Interviewer: The target is the Clp protease adapter protein ClpS from Synechocystis sp., and the binder is a 74-residue minibinder.

Target sequence: MISNAATSTPDRLTSTVRKTYPNFKVIVLNDDFNTFQHVSDCLLKYIPGMTGDRAWELTNQVHFDGLAIVWVGPQEQAELYHQQLRREGLTMAPLEKA

Starting design: SEEEEEAERLKNQIFKTELMVLDIKFKEKKASEEEKEEKKRLFKEVAKMIKEGASTEELEAKLEELEEFLEEVQ

This is the structural model for those sequences.
């Protein structure tokens, strides 16, 4: 029986090296318009894996420290979350490489 | 214990919710820049007290101080 697993393994390794892309930070900035509740609700709604406790912590960080990194990951998802949060009226920093 | 951890989690959630309500009330006001800084200081203090496990009595007293401050903001 001819095993195709060995042929696929080299392709996976080559593909993995070729696909190392930079991560991007999604950053929410403080503003005078959005309430804690709205910022927290937006994070819960759009950021995958977000919990109530984490959303509250990040919202406090935005308010007290002026900004918070709310997500880090691949560019396409970072662009999506950035756009979604901006459309909800949050003040967003430009996307930055992590 | 799990029971003690759950009670603490519930207490924290109650006081986090109170802070969110007070934030909404503050945002309805026309605060000066000085008042915005004082609000930030007071809110940061309560958030720290929650994180450090302050008692219900201590948190209620601090929230009362914050409510009195907010009543004086136009």
């Amino acid at each position: 029986m001819i095993s195709n697993a060995a042929t696929s393994t080299p392709d996976r390794l080559t593909s993995t090296v070729r696909k190392t892309y930079p991560n991007f930070k999604v950053i929410v900035l403080n503003d005078d318009f959005n309430t804690f509740q709205h910022v927290s609700d937006c994070l819960l709604k759009y950021i995958p894996g977000m919990t109530g406790d984490r959303a509250w912590e990040l919202t406090n960080q935005v308010h007290f420290d002026g900004l918070a990194i709310v997500w880090v990951g691949p560019q396409e998802q970072a662009e999506l979350y950035h756009q979604q949060l901006r459309r909800e009226g949050l003040t967003m920093a430009p996307l930055e490489k992590a | 214990s799990e029971e003690e951890e759950e009670a603490e989690r519930l207490k924290n959630q109650i006081f986090k919710t109170e802070l969110m309500v007070l934030d909404i009330k503050f945002k309805e006001k026309k605060a000066s820049e000085e008042e915005k800084e004082e609000k930030k200081r007071l809110f940061k203090e309560v958030a720290k007290m929650i994180k450090e496990g302050a008692s219900t009595e201590e948190l209620e007293a601090k929230l009362e101080e914050l409510e009195e401050f907010l009543e004086e903001v136009q």

How does this design sit?

Designer: Two of its helices meet the target. On helix 1, Lys16, Met20, Asp23, Ile24 and Lys27 run from the target's Asp53 and Trp56 to its loop at Asn34 and Thr35. Helix 2 faces the target's Asp32, His63 and Phe64. These structures are predictions, and every change in binding is a computer model's assessment of them, with nothing measured.

Interviewer: What about Lys16→Arg/Lys44→Glu? Binder Lys16 forms a salt bridge with target Asp53 and rests on Trp56, while binder Lys44 lies against target Phe64.

Designer: Computed binding goes down sharply, and the mutant has no reliable placement. Either swap could be responsible. The starting design remains the parent, the one we build on.

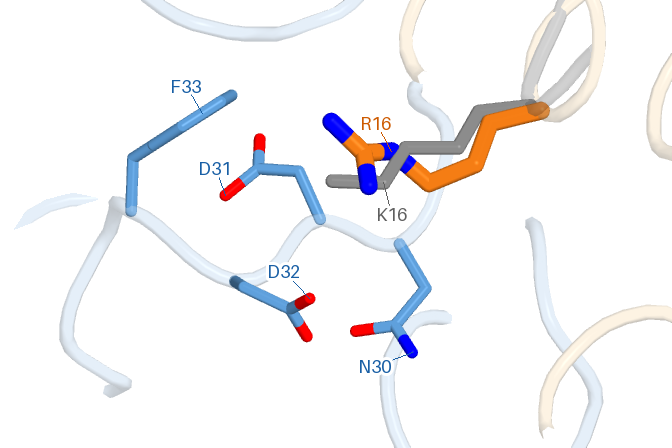
Lys16→Arg with the old binder laid onto the new pose, showing the old side chain in gray, the new in orange, and target Asn30, Asp31, Asp32 and Phe33 in blue. Dashes in these pictures mark polar contacts in a single prediction; the text follows the consensus of the predictions, so the two can differ.

Interviewer: And Lys40→Thr, on helix 2, where the lysine leans on target His63?

Designer: It is inferior by the score, and its pose is uncertain. Threonine may be too short to reach, and its branching suits helices poorly.

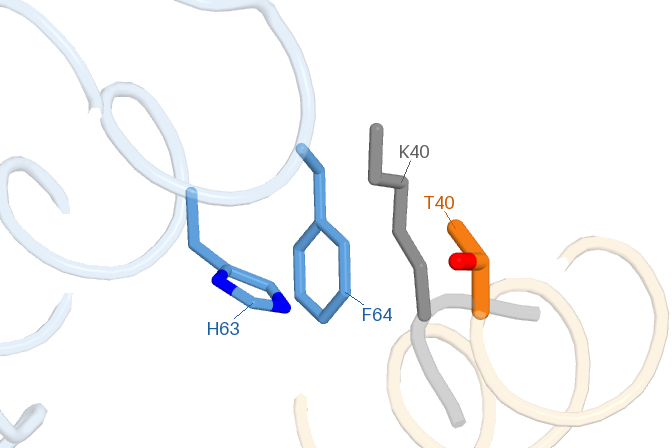
Lys40→Thr with target His63 and Phe64.

Interviewer: What does Lys16→Arg do alone, beside target Asp53 and Trp56?

Designer: It is predicted to be neutral, so the parent stays. Arginine keeps both contacts, though binder Lys36 and Lys39 let go of target Asp32 and His63. This suggests that the double mutant suffers from Lys44→Glu, alone or in combination.

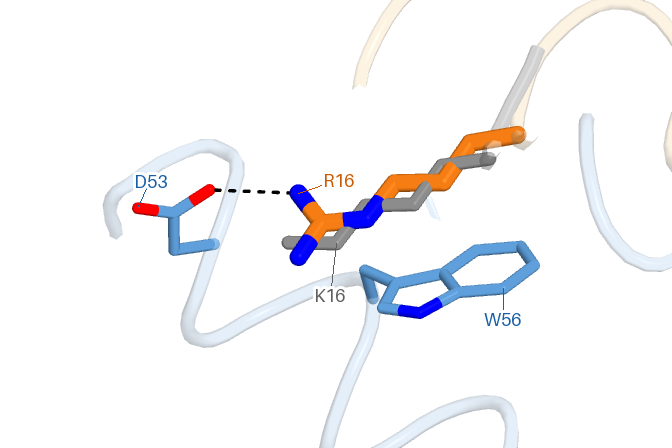
Lys16→Arg with target Asp53 and Trp56.

Interviewer: How about Ile24→Thr? That helix 1 isoleucine touches target Thr35.

Designer: Computed binding goes up greatly, and this mutant becomes the parent. Thr24 touches the same residue, so the contacts don't explain the gain. Perhaps a smaller side chain with a hydroxyl suits this polar loop better.

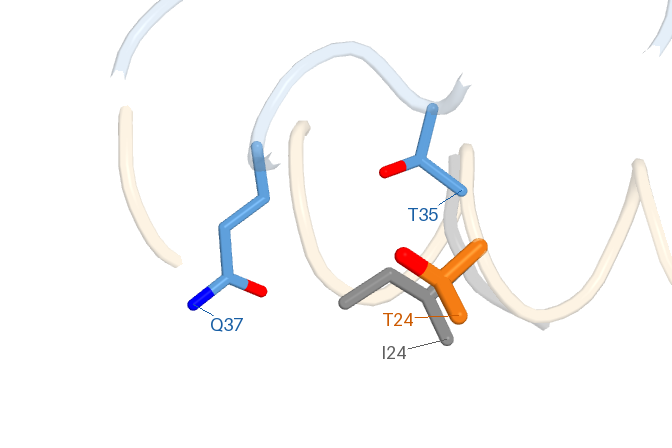
Ile24→Thr with target Thr35 and Gln37.

Interviewer: In the new parent, Lys16 still meets target Asp53 and Trp56. What happens with Lys16→Tyr?

Designer: That is predicted to be strongly deleterious, and no dependable pose emerges. Tyrosine removes the charge, but it also replaces a flexible chain with a rigid ring, which may fit badly beside the target's tryptophan.

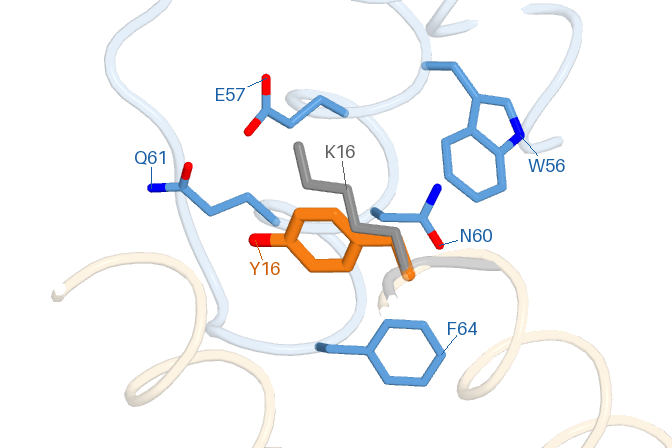
Lys16→Tyr with the old binder laid onto the new pose, alongside target Trp56, Glu57, Asn60, Gln61 and Phe64.

Interviewer: And Met20→Asp? The methionine lies against target Phe36, Gln37 and Trp56.

Designer: It is expected to reduce affinity severely, and the binder's position becomes unclear. A short, charged side chain probably leaves those aromatic rings uncovered and is costly to strip of water.

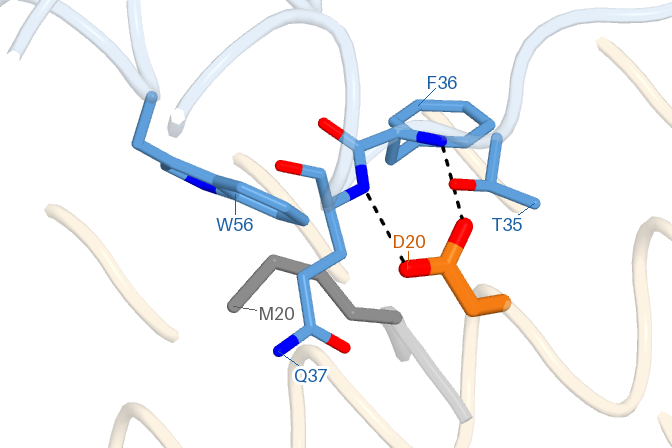
Met20→Asp with target Thr35, Phe36, Gln37 and Trp56.

Interviewer: How does Lys16→Arg fare at target Asp53 and Trp56 with binder Thr24 in place?

Designer: Computed binding holds about level, and lysine stays. Arginine preserves the salt bridge and the tryptophan contact, plausibly because it too is long, flexible and positive.

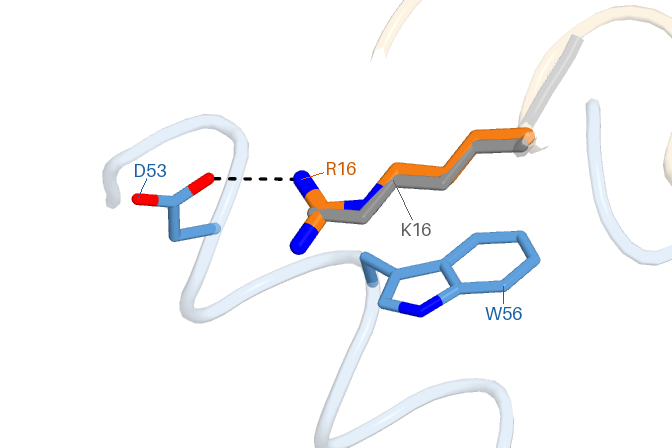
Lys16→Arg beside target Asp53 and Trp56.

Interviewer: Take Lys39→Glu/Glu72→Lys. Lys39 hydrogen-bonds to target His63, while Glu72, on binder helix 3, has no lasting contact.

Designer: The pair is predicted to be very harmful. Neither new residue holds on to the target. Binder Phe43 gains aromatic neighbours, but Asp23 stops resting on target Phe36, and binder Lys27 loses target Asp32 and Asn34. I suspect position 39, where a hydrogen bond disappears and an acid arrives near an acidic loop, but the swaps aren't separated.

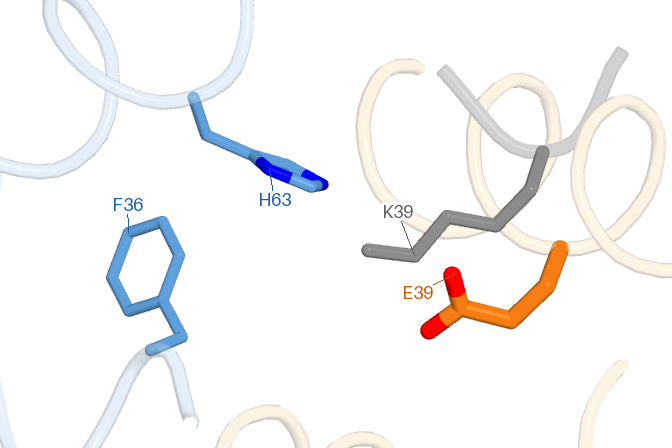
Lys39→Glu with target Phe36 and His63.

Interviewer: What of Phe43→Tyr, where the helix 2 ring meets target Phe64?

Designer: It is far inferior by the score, with no trustworthy pose to inspect. The only addition is a hydroxyl, which may crowd this greasy patch or be buried without a partner.

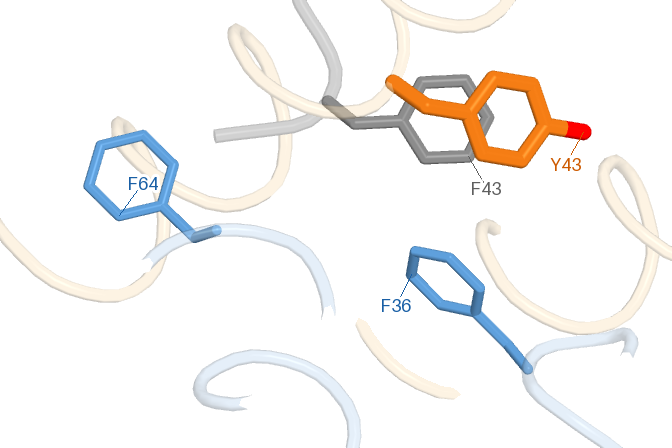
Phe43→Tyr with target Phe36 and Phe64.

Interviewer: And Lys27→Arg? The lysine touches target Asp32 and Thr35 and hydrogen-bonds to the backbone of Asn34.

Designer: It is predicted to be harmless, but isn't adopted. Arginine hydrogen-bonds to target His63 and the backbones of Asp31 and Asn34, and lies along Asn34 and Thr35. Those bonds may only repay the cost of displacing water and fixing a long side chain.

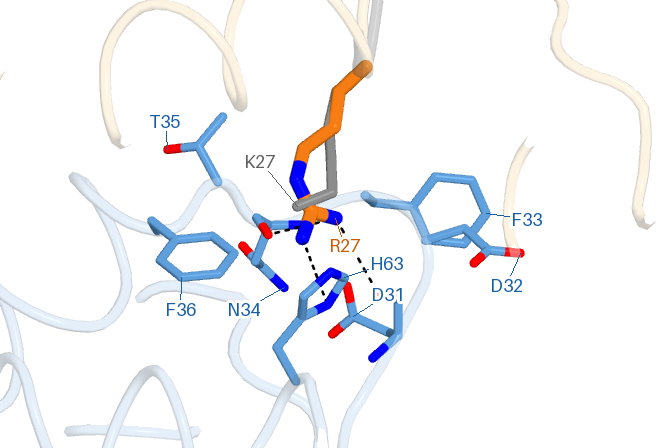
Lys27→Arg with target Asp31 through Phe36, and His63.

Interviewer: Binder Ala47, on helix 2, sits against target Phe64. What does Ala47→Leu do?

Designer: Computed binding goes down. Leucine reaches target Trp56 as well as Phe64, while binder Lys16 loses its salt bridge to target Asp53. Leucine may be long enough to nudge the helices out of position, with the broken bridge a symptom of that.

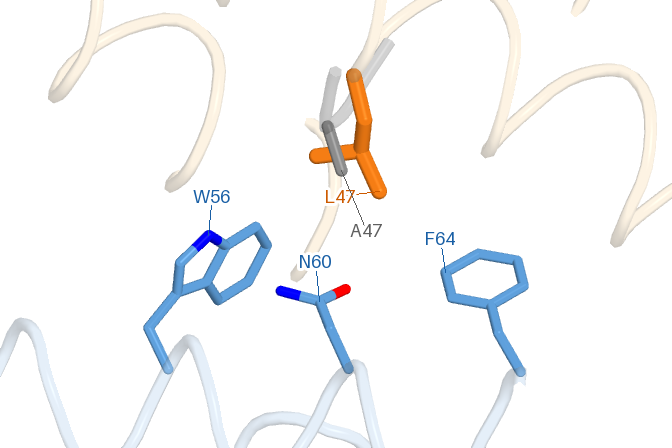
Ala47→Leu with target Trp56, Asn60 and Phe64.

Interviewer: What about Lys39→Gln, at the hydrogen bond to target His63?

Designer: It is expected to reduce affinity. Glutamine finds no stable partner, and neighbouring contacts shift, with binder Lys40 replacing Lys36 in the salt bridge to target Asp32. Since glutamate also fails to hold the histidine, lysine's reach or charge probably matters.

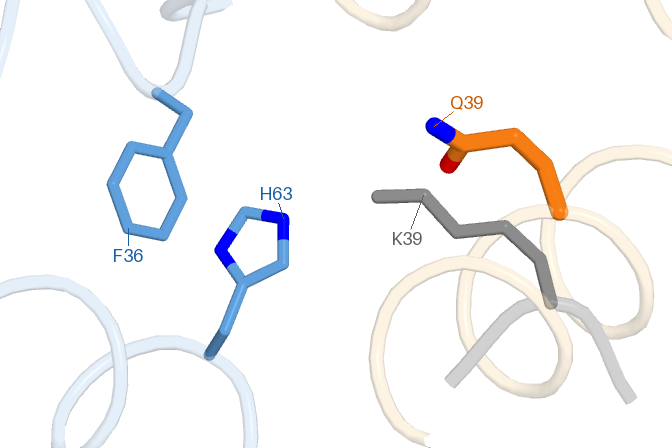
Lys39→Gln with target Phe36 and His63.

Interviewer: And Phe43→Met/Ala47→Val? Both old residues touch target Phe64.

Designer: Together they are predicted to be beneficial, and both join Thr24 in the parent. Met43 contacts target Phe36 and Phe64, and Val47 contacts target Trp56, Asn60 and Phe64. A pliable chain and a compact one may fit this aromatic surface more closely, though neither swap can be credited alone.

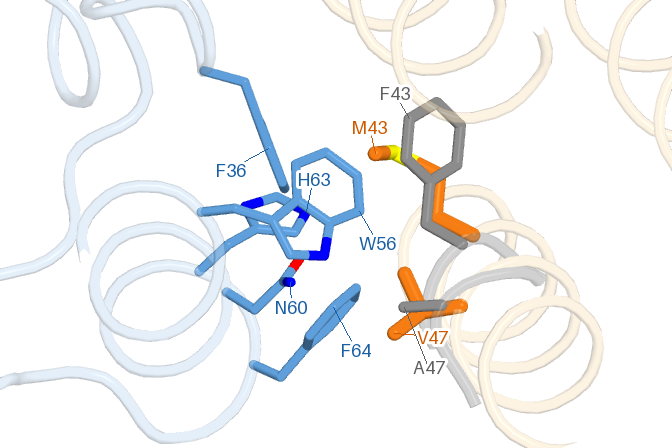
Phe43→Met/Ala47→Val with target Phe36, Trp56, Asn60, His63 and Phe64.

Interviewer: How about Thr56→Ala, on binder helix 3? That threonine has no regular contact with the target.

Designer: It roughly ties by the score, so the parent is unchanged. Alanine also stays off the interface, which likely explains the result. Elsewhere, binder Lys27 replaces Lys39 in hydrogen-bonding to target His63.

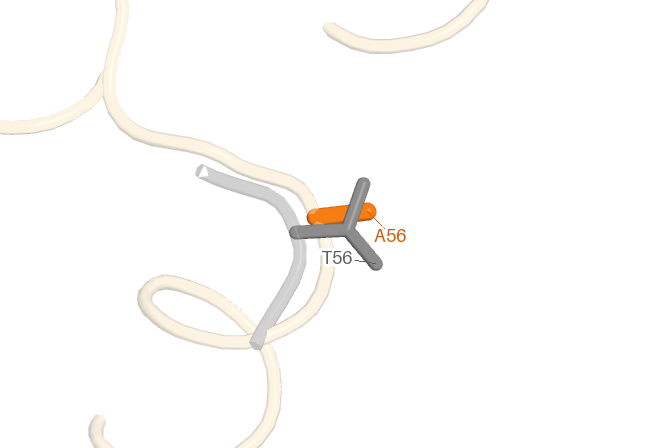
Thr56→Ala, with no target residue close enough to be drawn.

Interviewer: What does Lys27→Val do? In this parent, the lysine still touches target Asp32 and Thr35 and bonds to the Asn34 backbone.

Designer: Computed binding goes up slightly, and valine is carried forward. It keeps only the contact with target Thr35. Given the arginine result too, polar bonds from this position seem to earn little, and a compact side chain may be enough.

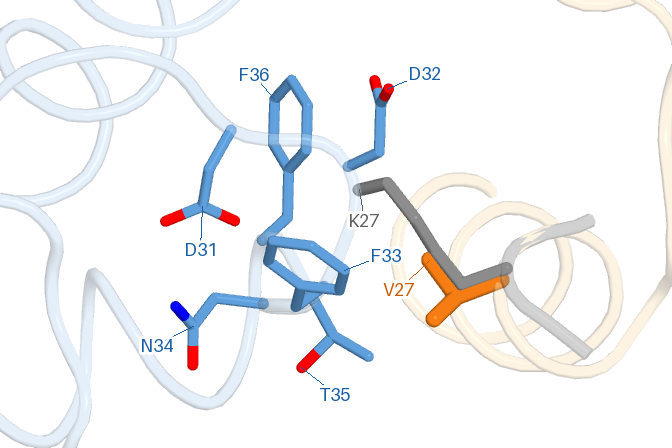
Lys27→Val with target Asp31 through Phe36.

Interviewer: And Lys16→Gln, where lysine pairs with target Asp53 and lies on Trp56?

Designer: It is predicted to be neutral, and the parent keeps lysine. Glutamine retains the tryptophan contact without the salt bridge. The charge therefore looks dispensable here, which points to shape as tyrosine's problem.

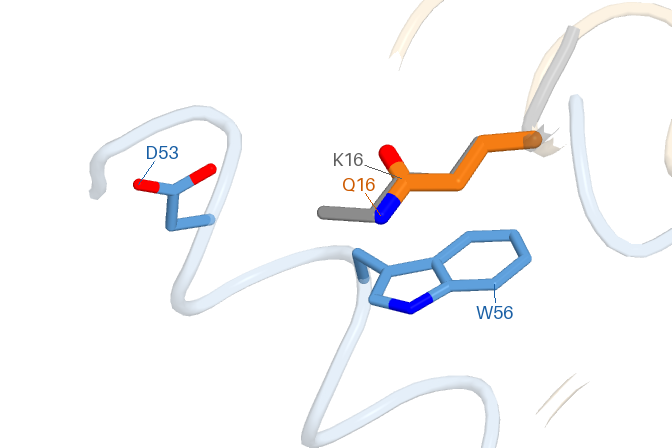
Lys16→Gln with target Asp53 and Trp56.

Interviewer: What about Leu66→Ile? That helix 3 leucine makes no persistent target contact.

Designer: Computed binding is essentially unchanged, and the swap isn't kept. Isoleucine is also away from the target, probably why it matters little. Binder Val47 loses target Trp56 and Asn60, for no evident reason.

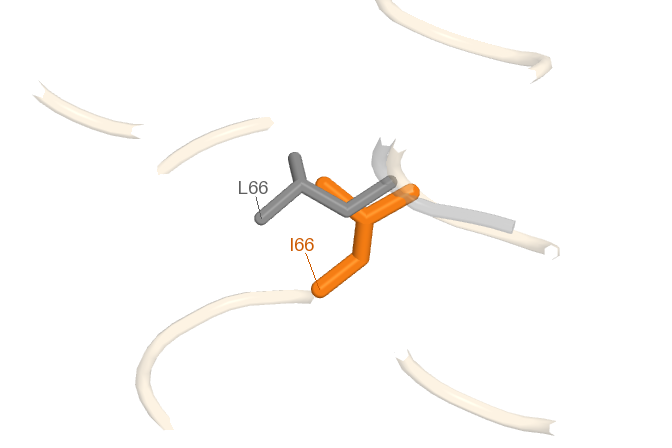
Leu66→Ile, with no target residue near enough to show.

Interviewer: Which design comes out best overall?

Designer: The one carrying Ile24→Thr/Lys27→Val/Phe43→Met/Ala47→Val. It is far superior to the start by the score, and its interface is predicted with confidence.

Final design: SEEEEEAERLKNQIFKTELMVLDTKFVEKKASEEEKEEKKRLMKEVVKMIKEGASTEELEAKLEELEEFLEEVQ

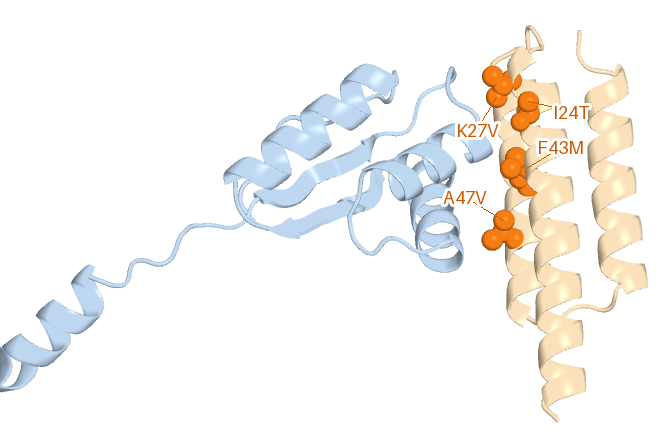
The whole final complex, with the target pale blue, the binder pale orange and the side chains that differ from the start as orange spheres.

Interviewer: So what does this target want from a binder?

Designer: The predictions favor well-fitted hydrophobic cover for the target's Phe36, Trp56 and Phe64. The binder supplies it with Leu19 and Met20 on helix 1, and the Met43 and Val47 pair on helix 2. Against target Thr35, they favor compact side chains: threonine at binder position 24, the largest predicted gain, and more mildly valine at 27.

Around that core, binder Asp23 hydrogen-bonds to the target's Phe36 backbone and binder Lys36 pairs with target Asp32, though neither is tested by a swap. The predictions favor keeping binder Lys39 for target His63, and Lys40 and probably Lys44 alongside target Phe64. Binder position 16 accepts a flexible polar chain on target Trp56, whether lysine, arginine or glutamine.

On the binder, they disfavor tyrosine at 16 or 43, aspartate at 20, glutamine at 39, threonine at 40, and leucine at 47, at least beside Phe43. Glutamate at 39 or 44 is suspect too, though each appears only in a double mutant. Extra contacts alone don't guarantee better computed binding, and the size and shape of each side chain seem to count for more.